The surface this binder covers belongs to an ATP-binding protein from Thermomonosporaceae. It is mostly helical, with a hydrophobic patch bordered by charged side chains, and it runs through a short loop into a strand.

The target sequence is: MEWTLTYPGLPAMVPAARAFVRAMLEETPRAEDVELVTSELVANSLRHTPAGLSGGTFTVAVTVRHGWARVAVTDSGSGDWRHAASRPGDDEEYGRGLLIVEVCADKAGHDVAEDGQTMWAEFTWRIR

The binder is a nanobody, which starts as: EVQLVESGGGLVQAGGSLRLSCAASGFTYRRYKMYWYRQAPGKEREWVAAIRHHGRIDYADSVKGRFTISRDNSKNTVYLQMNSLKPEDTAVYYCNVKPIDDSGNPTDYWGQGTQVTVSS

Structure prediction before any mutation:
Amino acid sequence: MEWTLTYPGLPAMVPAARAFVRAMLEETPRAEDVELVTSELVANSLRHTPAGLSGGTFTVAVTVRHGWARVAVTDSGSGDWRHAASRPGDDEEYGRGLLIVEVCADKAGHDVAEDGQTMWAEFTWRIR
Amino acid sequence: EVQLVESGGGLVQAGGSLRLSCAASGFTYRRYKMYWYRQAPGKEREWVAAIRHHGRIDYADSVKGRFTISRDNSKNTVYLQMNSLKPEDTAVYYCNVKPIDDSGNPTDYWGQGTQVTVSS
């Protein structure tokens, strides 16, 4: 099953995005990890989207299968954001978000396209 | 404050086994990733194995099938069972934990390391 919602690129939308992800995964043991990671992915997307002035948006996609889930956040920005290894002098907000994703997600990645970019994370658990 | 203490290192012949321990004191985090790293003389520190709070484990290719990471939550201790040791496994082994607190803030703690020496 896959669910997708698009939000205005505003910090005020973060609680709604968290609630959406939580609702889709509340029956799983990973809901707290996914919610925390989603907050970081959305926060990163907001840093690349002008706050409300350009009509920017971000889209949250949640995919859930047996013992596996993926959350993806896509924005309409055109930046060259990349998942950077911890480099000396990197922005602390990169480092903080990367550590949260590294700790709480099982896999993560970043896809760049002409019309936007997507940050995603995957989560696994045992089926009982 | 969190402290990490590694133990279990020593001298062993090639083909032998050692079990390393990383005991954490003052550690109450629910969300974290714990790592074993190693550093041989004159080389960069390299990742060896990791375990996340929910139990997901990953290994570096060079140690897969020979090393096993495990955790005892009742003792706040993570272990590295090292079998079929080779001279190239000779290094100082470090425990590292990256917890996330209840407010979502990450931190980073390192142990002081334990020496493993594998003789031919």
């Amino acid at each position: 099953m896959e669910w997708t919602l698009t939000y205005p690129g505003l910090p005020a939308m973060v609680p709604a995005a968290r609630a959406f992800v939580r609702a889709m995964l509340e029956e799983t043991p990973r809901a707290e990890d996914v919610e925390l990671v989603t907050s970081e992915l959305v926060a990163n997307s907001l840093r690349h989207t002008p706050a409300g002035l350009s009509g920017g948006t971000f889209t949250v996609a949640v995919t859930v299968r047996h013992g596996w889930a993926r959350v993806a956040v896509t924005d309409s920005g055109s930046g060259d954001w990349r998942h950077a290894a911890s480099r000396p002098g990197d922005d602390e907000e990169y480092g903080r978000g990367l550590l949260i994703v590294e700790v709480c997600a099982d896999k993560a990645g970043h896809d760049v396209a002409e019309d936007g970019q997507t940050m995603w994370a995957e989560f696994t658990w045992r089926i009982r | 404050e969190v402290q990490l203490v590694e133990s279990g290192g020593g001298l062993v012949q090639a083909g032998g086994s050692l079990r390393l321990s990383c005991a954490a004191s003052g550690f109450t985090y629910r969300r974290y990733k714990m790592y074993w790293y190693r550093q041989a003389p004159g080389k960069e520190r390299e990742w060896v194995a990791a375990i996340r709070h929910h139990g997901r484990i990953d290994y570096a290719d060079s140690v897969k099938g020979r090393f096993t990471i495990s955790r005892d939550n009742s003792k706040n201790t993570v272990y590295l069972q090292m079998n079929s040791l080779k001279p190239e496994d000779t290094a100082v082994y470090y425990c590292n934990v990256k917890p996330i607190d209840d407010s979502g803030n990450p931190t980073d703690y390192w142990g002081q390391g334990t020496q493993v020496t594998v003789s031919s």

Numbering runs sequentially along each chain, without an antibody numbering scheme. Every structure and binding verdict here comes from computation, not experiment. Each step makes replacements in the best design so far, called the reference, and is judged against it.

## Step 1: H54F

H54F puts a hydrophobic ring in the binder's CDR2. The starting design has no reliable modelled position on the target, so H54 has no known partners.

Following H54F, the complex shows impaired predicted binding. The variant cannot be placed reliably either, so contacts offer no explanation. The start remains the reference.

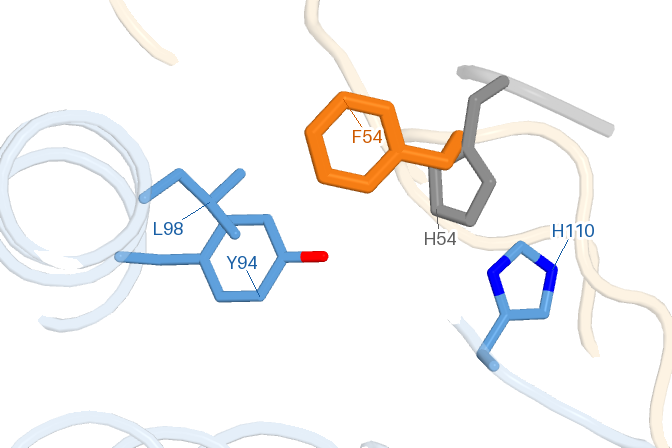
H54F near target Y94, L98 and H110, with the old binder overlaid on the new pose; close-ups show old side chains in gray, new ones in orange and target residues in blue. In every panel, a dashed line is a polar contact in that particular model; the description keeps to bonds found in a majority of the models.

## Step 2: Y32F/K98T

Y32F removes a hydroxyl from CDR1, and K98T removes a positive charge from CDR3. Neither original residue has established contacts.

With Y32F/K98T, the binder is predicted to bind less tightly. Its placement stays uncertain, leaving the cause unclear, and both replacements are dropped.

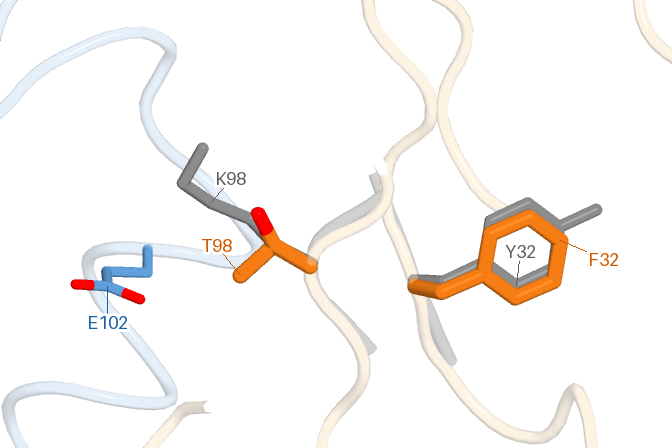
Y32F/K98T near target E102, with the old binder overlaid on the new pose.

## Step 3: H54S/R56N/K98A

Three residues, again without known partners, become smaller: H54 and R56 in CDR2, and K98 in CDR3.

H54S/R56N/K98A may make the binder more potent, the prediction suggests, and all three carry forward. A well-defined complex emerges. Binder S54 hydrogen-bonds to target D106, N56 rests against that same aspartate, and A98 grazes target V103. Shorter side chains may let the loops approach more closely, though no single replacement can take the credit.

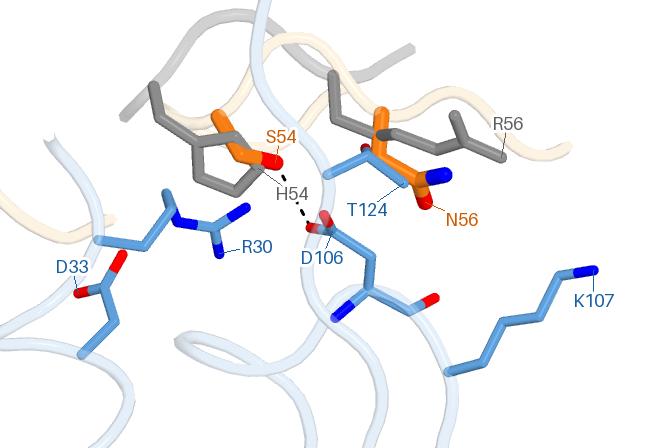
H54S/R56N with target R30, D33, D106, K107 and T124.

## Step 4: R30Q/S54Y/I100P

These replacements touch every binder loop. Binder R30 forms a salt bridge with target E32, S54 hydrogen-bonds to target D106, and binder I100 sits against target I100 and V103.

Following R30Q/S54Y/I100P, predicted binding is severely impaired, and the pose becomes unreliable. Glutamine cannot form the salt bridge, tyrosine is far larger than serine, and proline constrains the backbone. Any could be responsible, and none is kept.

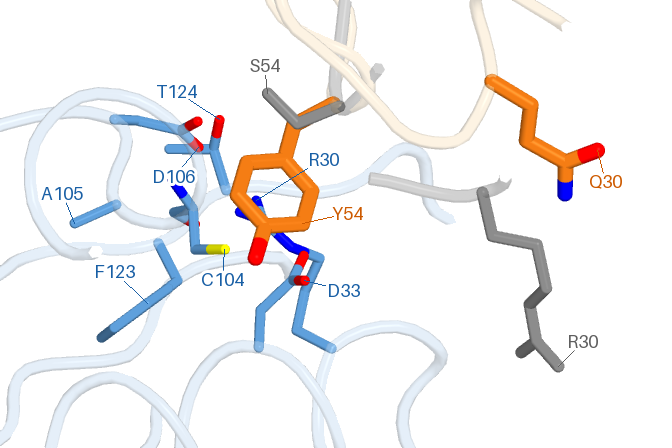
R30Q/S54Y overlaid on the reference pose, with target R30, D33, C104, A105, D106, F123 and T124.

## Step 5: H53Y

In CDR2, binder H53 hydrogen-bonds to target D33 and lies against D33 and V103. H53Y offers a larger ring.

With H53Y, the binder is expected to bind more tightly, and this becomes the reference. Tyrosine keeps those contacts and also reaches target C104. Binder R31 trades contact with target L36 for a salt bridge to D33, while binder R52 gains contact with A105 and a hydrogen bond to the D106 backbone. Tyrosine probably suits this boundary because it can both cover hydrophobic surface and bond to an acid.

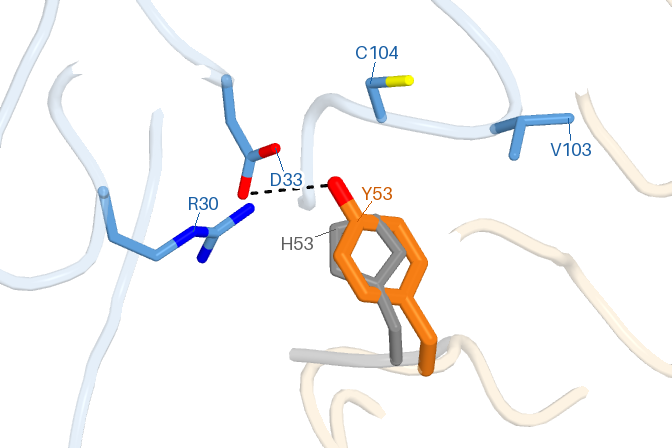
H53Y with target R30, D33, V103 and C104.

## Step 6: R31M/N56R/P106W

Binder R31, in CDR1, forms salt bridges with target E32 and D33 and touches C104. N56 leans on target D106, and P106, in CDR3, on target R96 and L99.

R31M/N56R/P106W may leave the binder far less potent by prediction, and the reference stands. No dependable pose remains. Losing the charge beside two acids is one plausible cause, and added bulk at binder positions 56 and 106 is another.

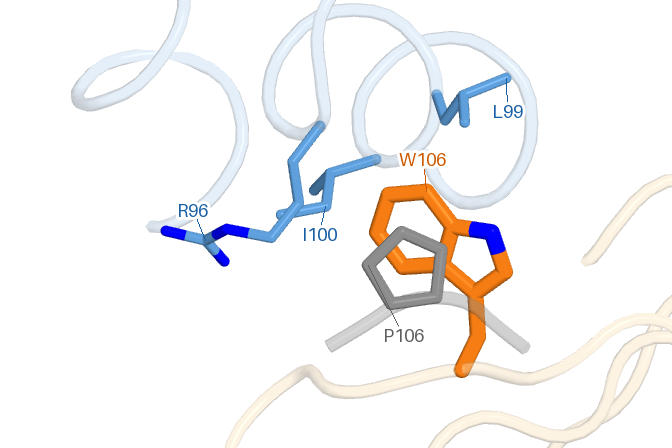
P106W overlaid on the reference pose, with target R96, L99 and I100.

## Step 7: R31K/Y53M

R31K keeps the positive charge facing target E32 and D33. Y53M exchanges the ring that contacts target D33, V103 and C104 for a flexible chain.

Following R31K/Y53M, computed binding is greatly impaired, so both are discarded. The binder has no settled position. Methionine cannot reproduce tyrosine's hydrogen bond to D33, and lysine may bridge the acids less well than arginine, but these effects cannot be separated.

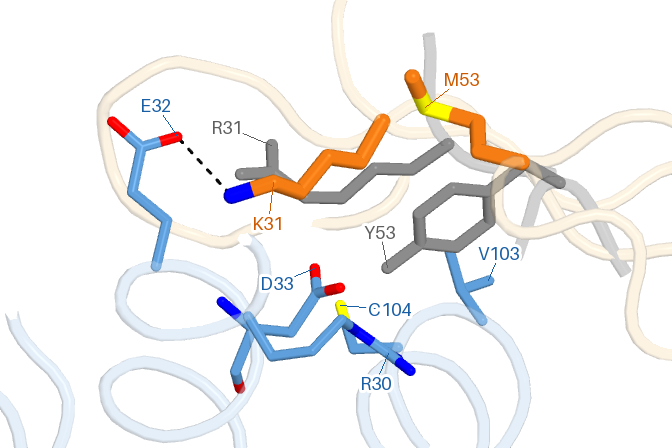
R31K/Y53M with target R30, E32, D33, V103 and C104.

## Step 8: P106Y

Binder P106 nestles against target R96 and L99. P106Y swaps its compact ring for a long aromatic side chain.

With P106Y, the binder is predicted to bind less tightly, and proline stays. Tyrosine still meets L99 but loses R96. Proline may fit this helical surface more snugly, or hold CDR3 in a useful shape.

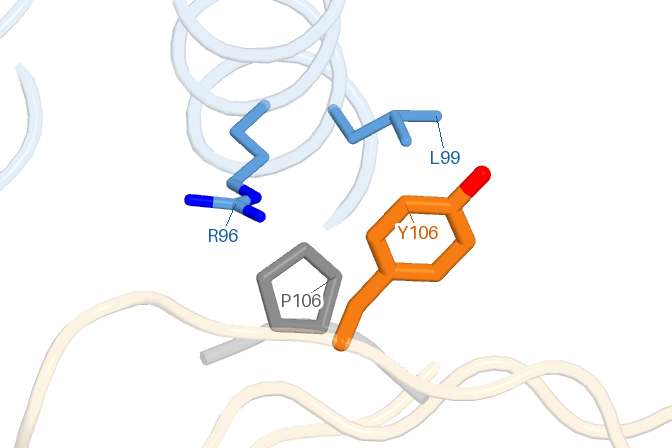
P106Y with target R96 and L99.

## Step 9: I100F/N105E

Both replacements lie in CDR3, where binder I100 contacts target I100 and V103, and N105 brushes target R96.

I100F/N105E may render the binder much less potent in the model, and neither is retained. The complex is no longer well defined. Glutamate could in principle pair with R96, but phenylalanine may be too large for the hydrophobic patch. Either replacement could be at fault.

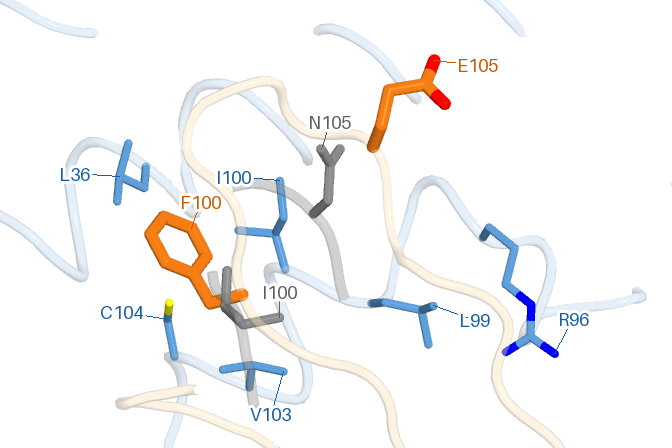
I100F/N105E with target L36, R96, L99, I100, V103 and C104.

## Step 10: Y53S

Y53S keeps a hydroxyl but removes the binder ring that spans target D33, V103 and C104.

Following Y53S, predicted binding falls sharply, and Y53 stays. This replacement alone is enough to make the pose unreliable. Serine is probably too short to reach D33 while covering V103, which both histidine and tyrosine manage.

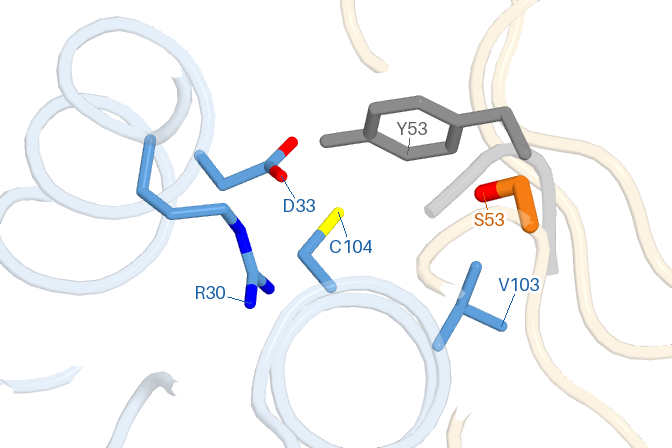
Y53S with target R30, D33, V103 and C104.

## Step 11: Y35G/P106M

Y35G removes a binder side chain at the end of CDR1 that only skims target E102. P106M replaces the proline against target R96 and L99.

With Y35G/P106M, the binder is expected to bind far less tightly, and the reference is unchanged. The model cannot place it with confidence. Step 8 makes the lost proline a suspect, although glycine might also loosen the binder.

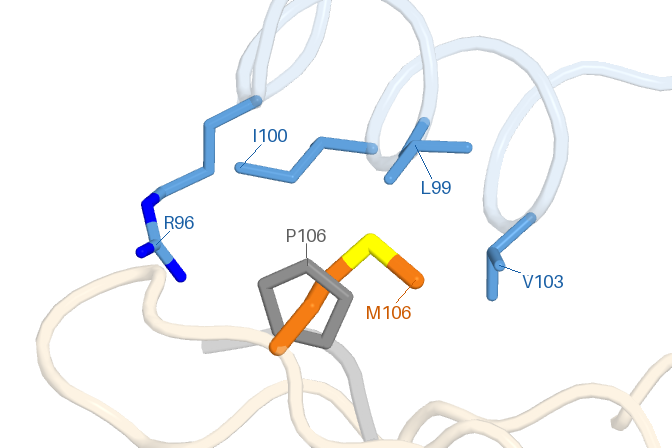
P106M with target R96, L99, I100 and V103.

## Step 12: K33R/N56R

Binder K33, in CDR1, forms a salt bridge with target E102 and lies along V103, while N56 touches target D106. Both become arginine.

K33R/N56R may make the binder far less potent, according to the prediction, and both are dropped. No trustworthy pose is found, even though the charges complement the target's acids. Arginine's broad tip may not fit at one or both sites.

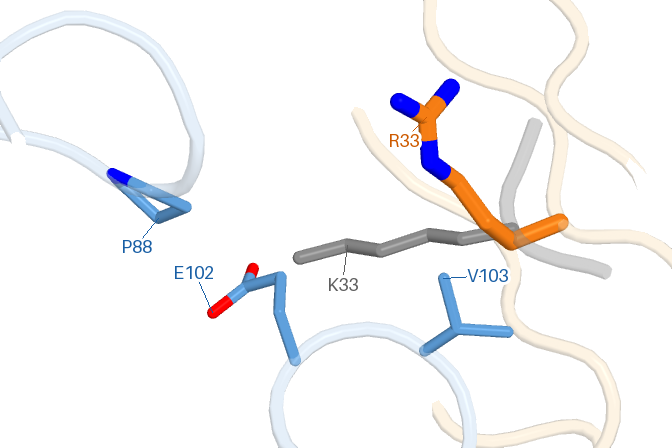
K33R overlaid on the reference pose, with target P88, E102 and V103.

## Step 13: G104F/N105E

In CDR3, binder G104 lightly touches target R96 and I100, and N105 just reaches R96. The replacements add a ring and a negative charge.

Following G104F/N105E, modelled binding is heavily impaired, and neither carries forward. The binder's placement becomes uncertain. Phenylalanine may crowd the loop, but N105E also appears in step 9 and could contribute to both losses.

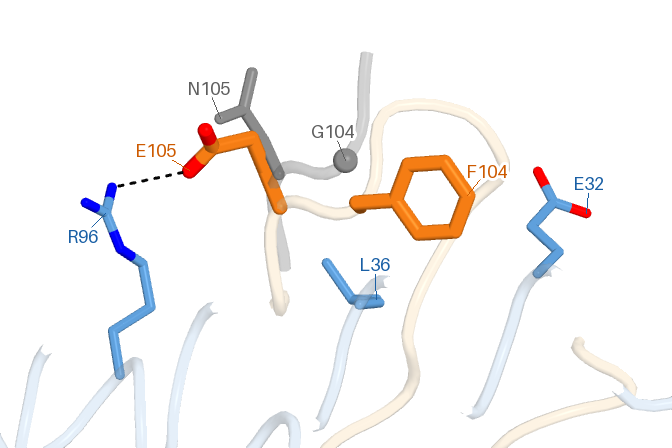
G104F/N105E with target E32, L36 and R96.

## Step 14: Y53R/G104P/N105K

This step replaces binder Y53, which contacts target D33, V103 and C104, along with G104 and N105, both lightly touching target R96.

With Y53R/G104P/N105K, the binder is predicted to bind much less tightly, so the reference holds. There is no credible pose to inspect. Losing the ring could suffice, given step 10, but proline also restricts the loop, and lysine may repel R96.

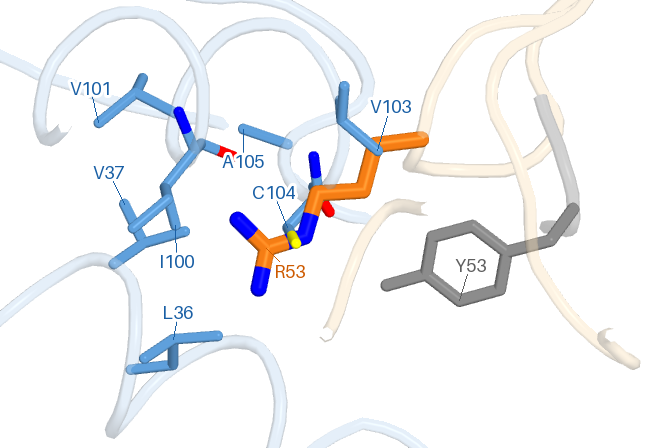
Y53R overlaid on the reference pose, with target L36, V37, I100, V101, V103, C104 and A105.

## Step 15: P99V/G104D

Binder P99, in CDR3, has no consistent target contact, while G104 has only glancing contact with target R96 and I100.

P99V/G104D may render the binder more potent in the prediction, and the pair joins the reference. D104 rests against target L36 and makes a backbone hydrogen bond with R96, while V99 still has no regular partner. The new contacts suggest a better-seated loop, though removing the proline could help shape it.

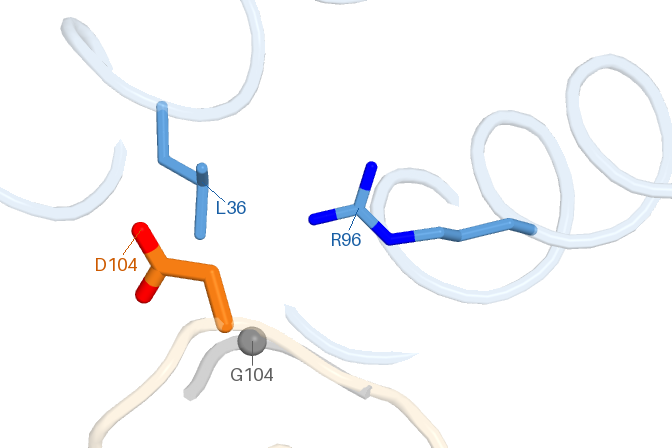
G104D with target L36 and R96.

## Step 16: N56S/D108E

N56S shortens the binder residue beside target D106. D108E lengthens a CDR3 residue that has no lasting target contact.

Following N56S/D108E, the complex shows improved predicted binding, and both are kept. S56 stays against D106 and adds a hydrogen bond to it. E108 reaches target L99, perhaps thanks to its extra methylene. Binder A98 also gains L99, and P106 gains target I100. Either end of the interface could account for the improvement.

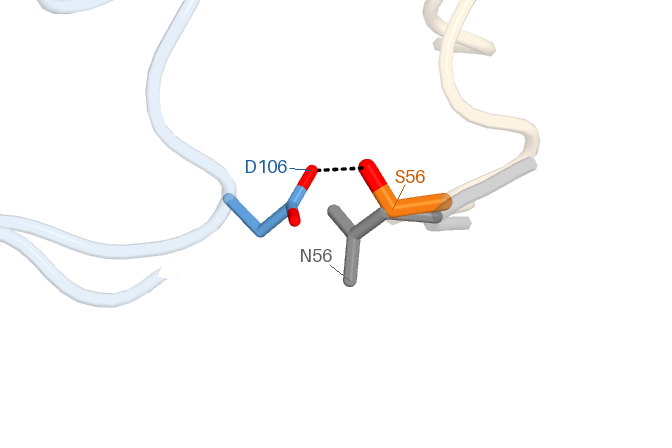
N56S with target D106.

## Step 17: R52K/A98I

Binder R52, in CDR2, hydrogen-bonds to the backbone of target E102, A105 and D106, forms a salt bridge with E102, and lies against A105 and D106. A98 touches target L99.

With R52K/A98I, the binder is expected to bind less tightly, and the pair is discarded. Lysine keeps the backbone bonds to E102 and A105 but loses the salt bridge, and binder positions 52, 54 and 56 all lose contact with D106. K52 and I98 both gain target V103, and binder Y35 bonds to E102. Arginine's branched tip probably supports the polar network better, although the larger I98 could also shift the binder.

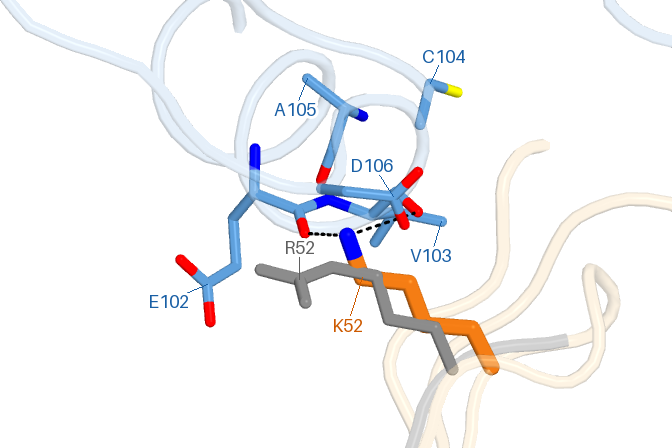
R52K with target E102, V103, C104, A105 and D106.

## Step 18: Y35G/I100V

Y35G removes the binder's faint contact with target E102. I100V trims a carbon from the binder side chain against target I100 and V103.

Y35G/I100V may make the binder more potent by prediction, and it becomes the reference. V100 keeps both partners and adds target C104, suggesting that the smaller residue settles closer. G35 has no persistent contact, binder R31 loses its salt bridge to target D33, and R52 no longer rests against A105. Credit cannot be divided, but Y35G is tolerated here, which points toward P106M in step 11.

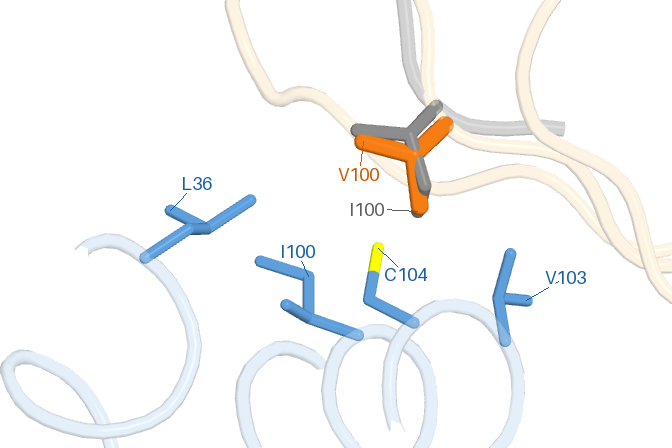
I100V with target L36, I100, V103 and C104.

## What this target wants

The best design comes from step 18, with a confidently modelled interface and predicted binding far better than the start. It carries Y35G/H53Y/H54S/R56S/K98A/P99V/I100V/G104D/D108E.

Its sequence is: EVQLVESGGGLVQAGGSLRLSCAASGFTYRRYKMGWYRQAPGKEREWVAAIRYSGSIDYADSVKGRFTISRDNSKNTVYLQMNSLKPEDTAVYYCNVAVVDDSDNPTEYWGQGTQVTVSS

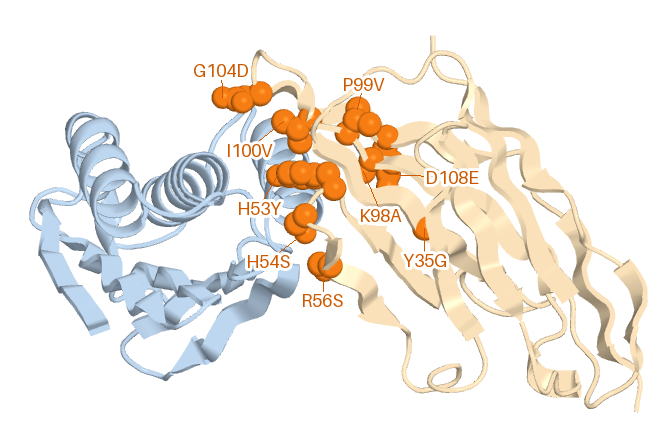
The final complex, with the target in pale blue, the binder in pale orange and side chains that differ from the start as orange spheres.

The predictions favor compact side chains over the target's hydrophobic patch of L99, I100, V103 and C104, supplied by binder A98, V100 and P106. Binder D104 and E108 extend the coverage, reaching target L36 and L99. At binder position 53, they favor a ring that can hydrogen-bond, with tyrosine linking target D33 to the patch.

Around the rim, binder R30 and K33 provide positive partners for target E32 and E102. Binder R52 bonds to the backbone of target E102 and A105, and small polar residues at binder positions 54 and 56 suit target D106.

The clearest things to avoid are shrinking binder Y53 to serine and exchanging P106 for tyrosine, each tested alone. Aromatics at binder position 54 also fare poorly. Evidence from combined replacements argues more tentatively against arginine at 33 or 56, lysine at 52, phenylalanine or proline at 100 or 104, and charge at 105. In these predictions, a matching charge or a larger hydrophobic group is no guarantee of a gain, and the side chain's shape appears to matter as well.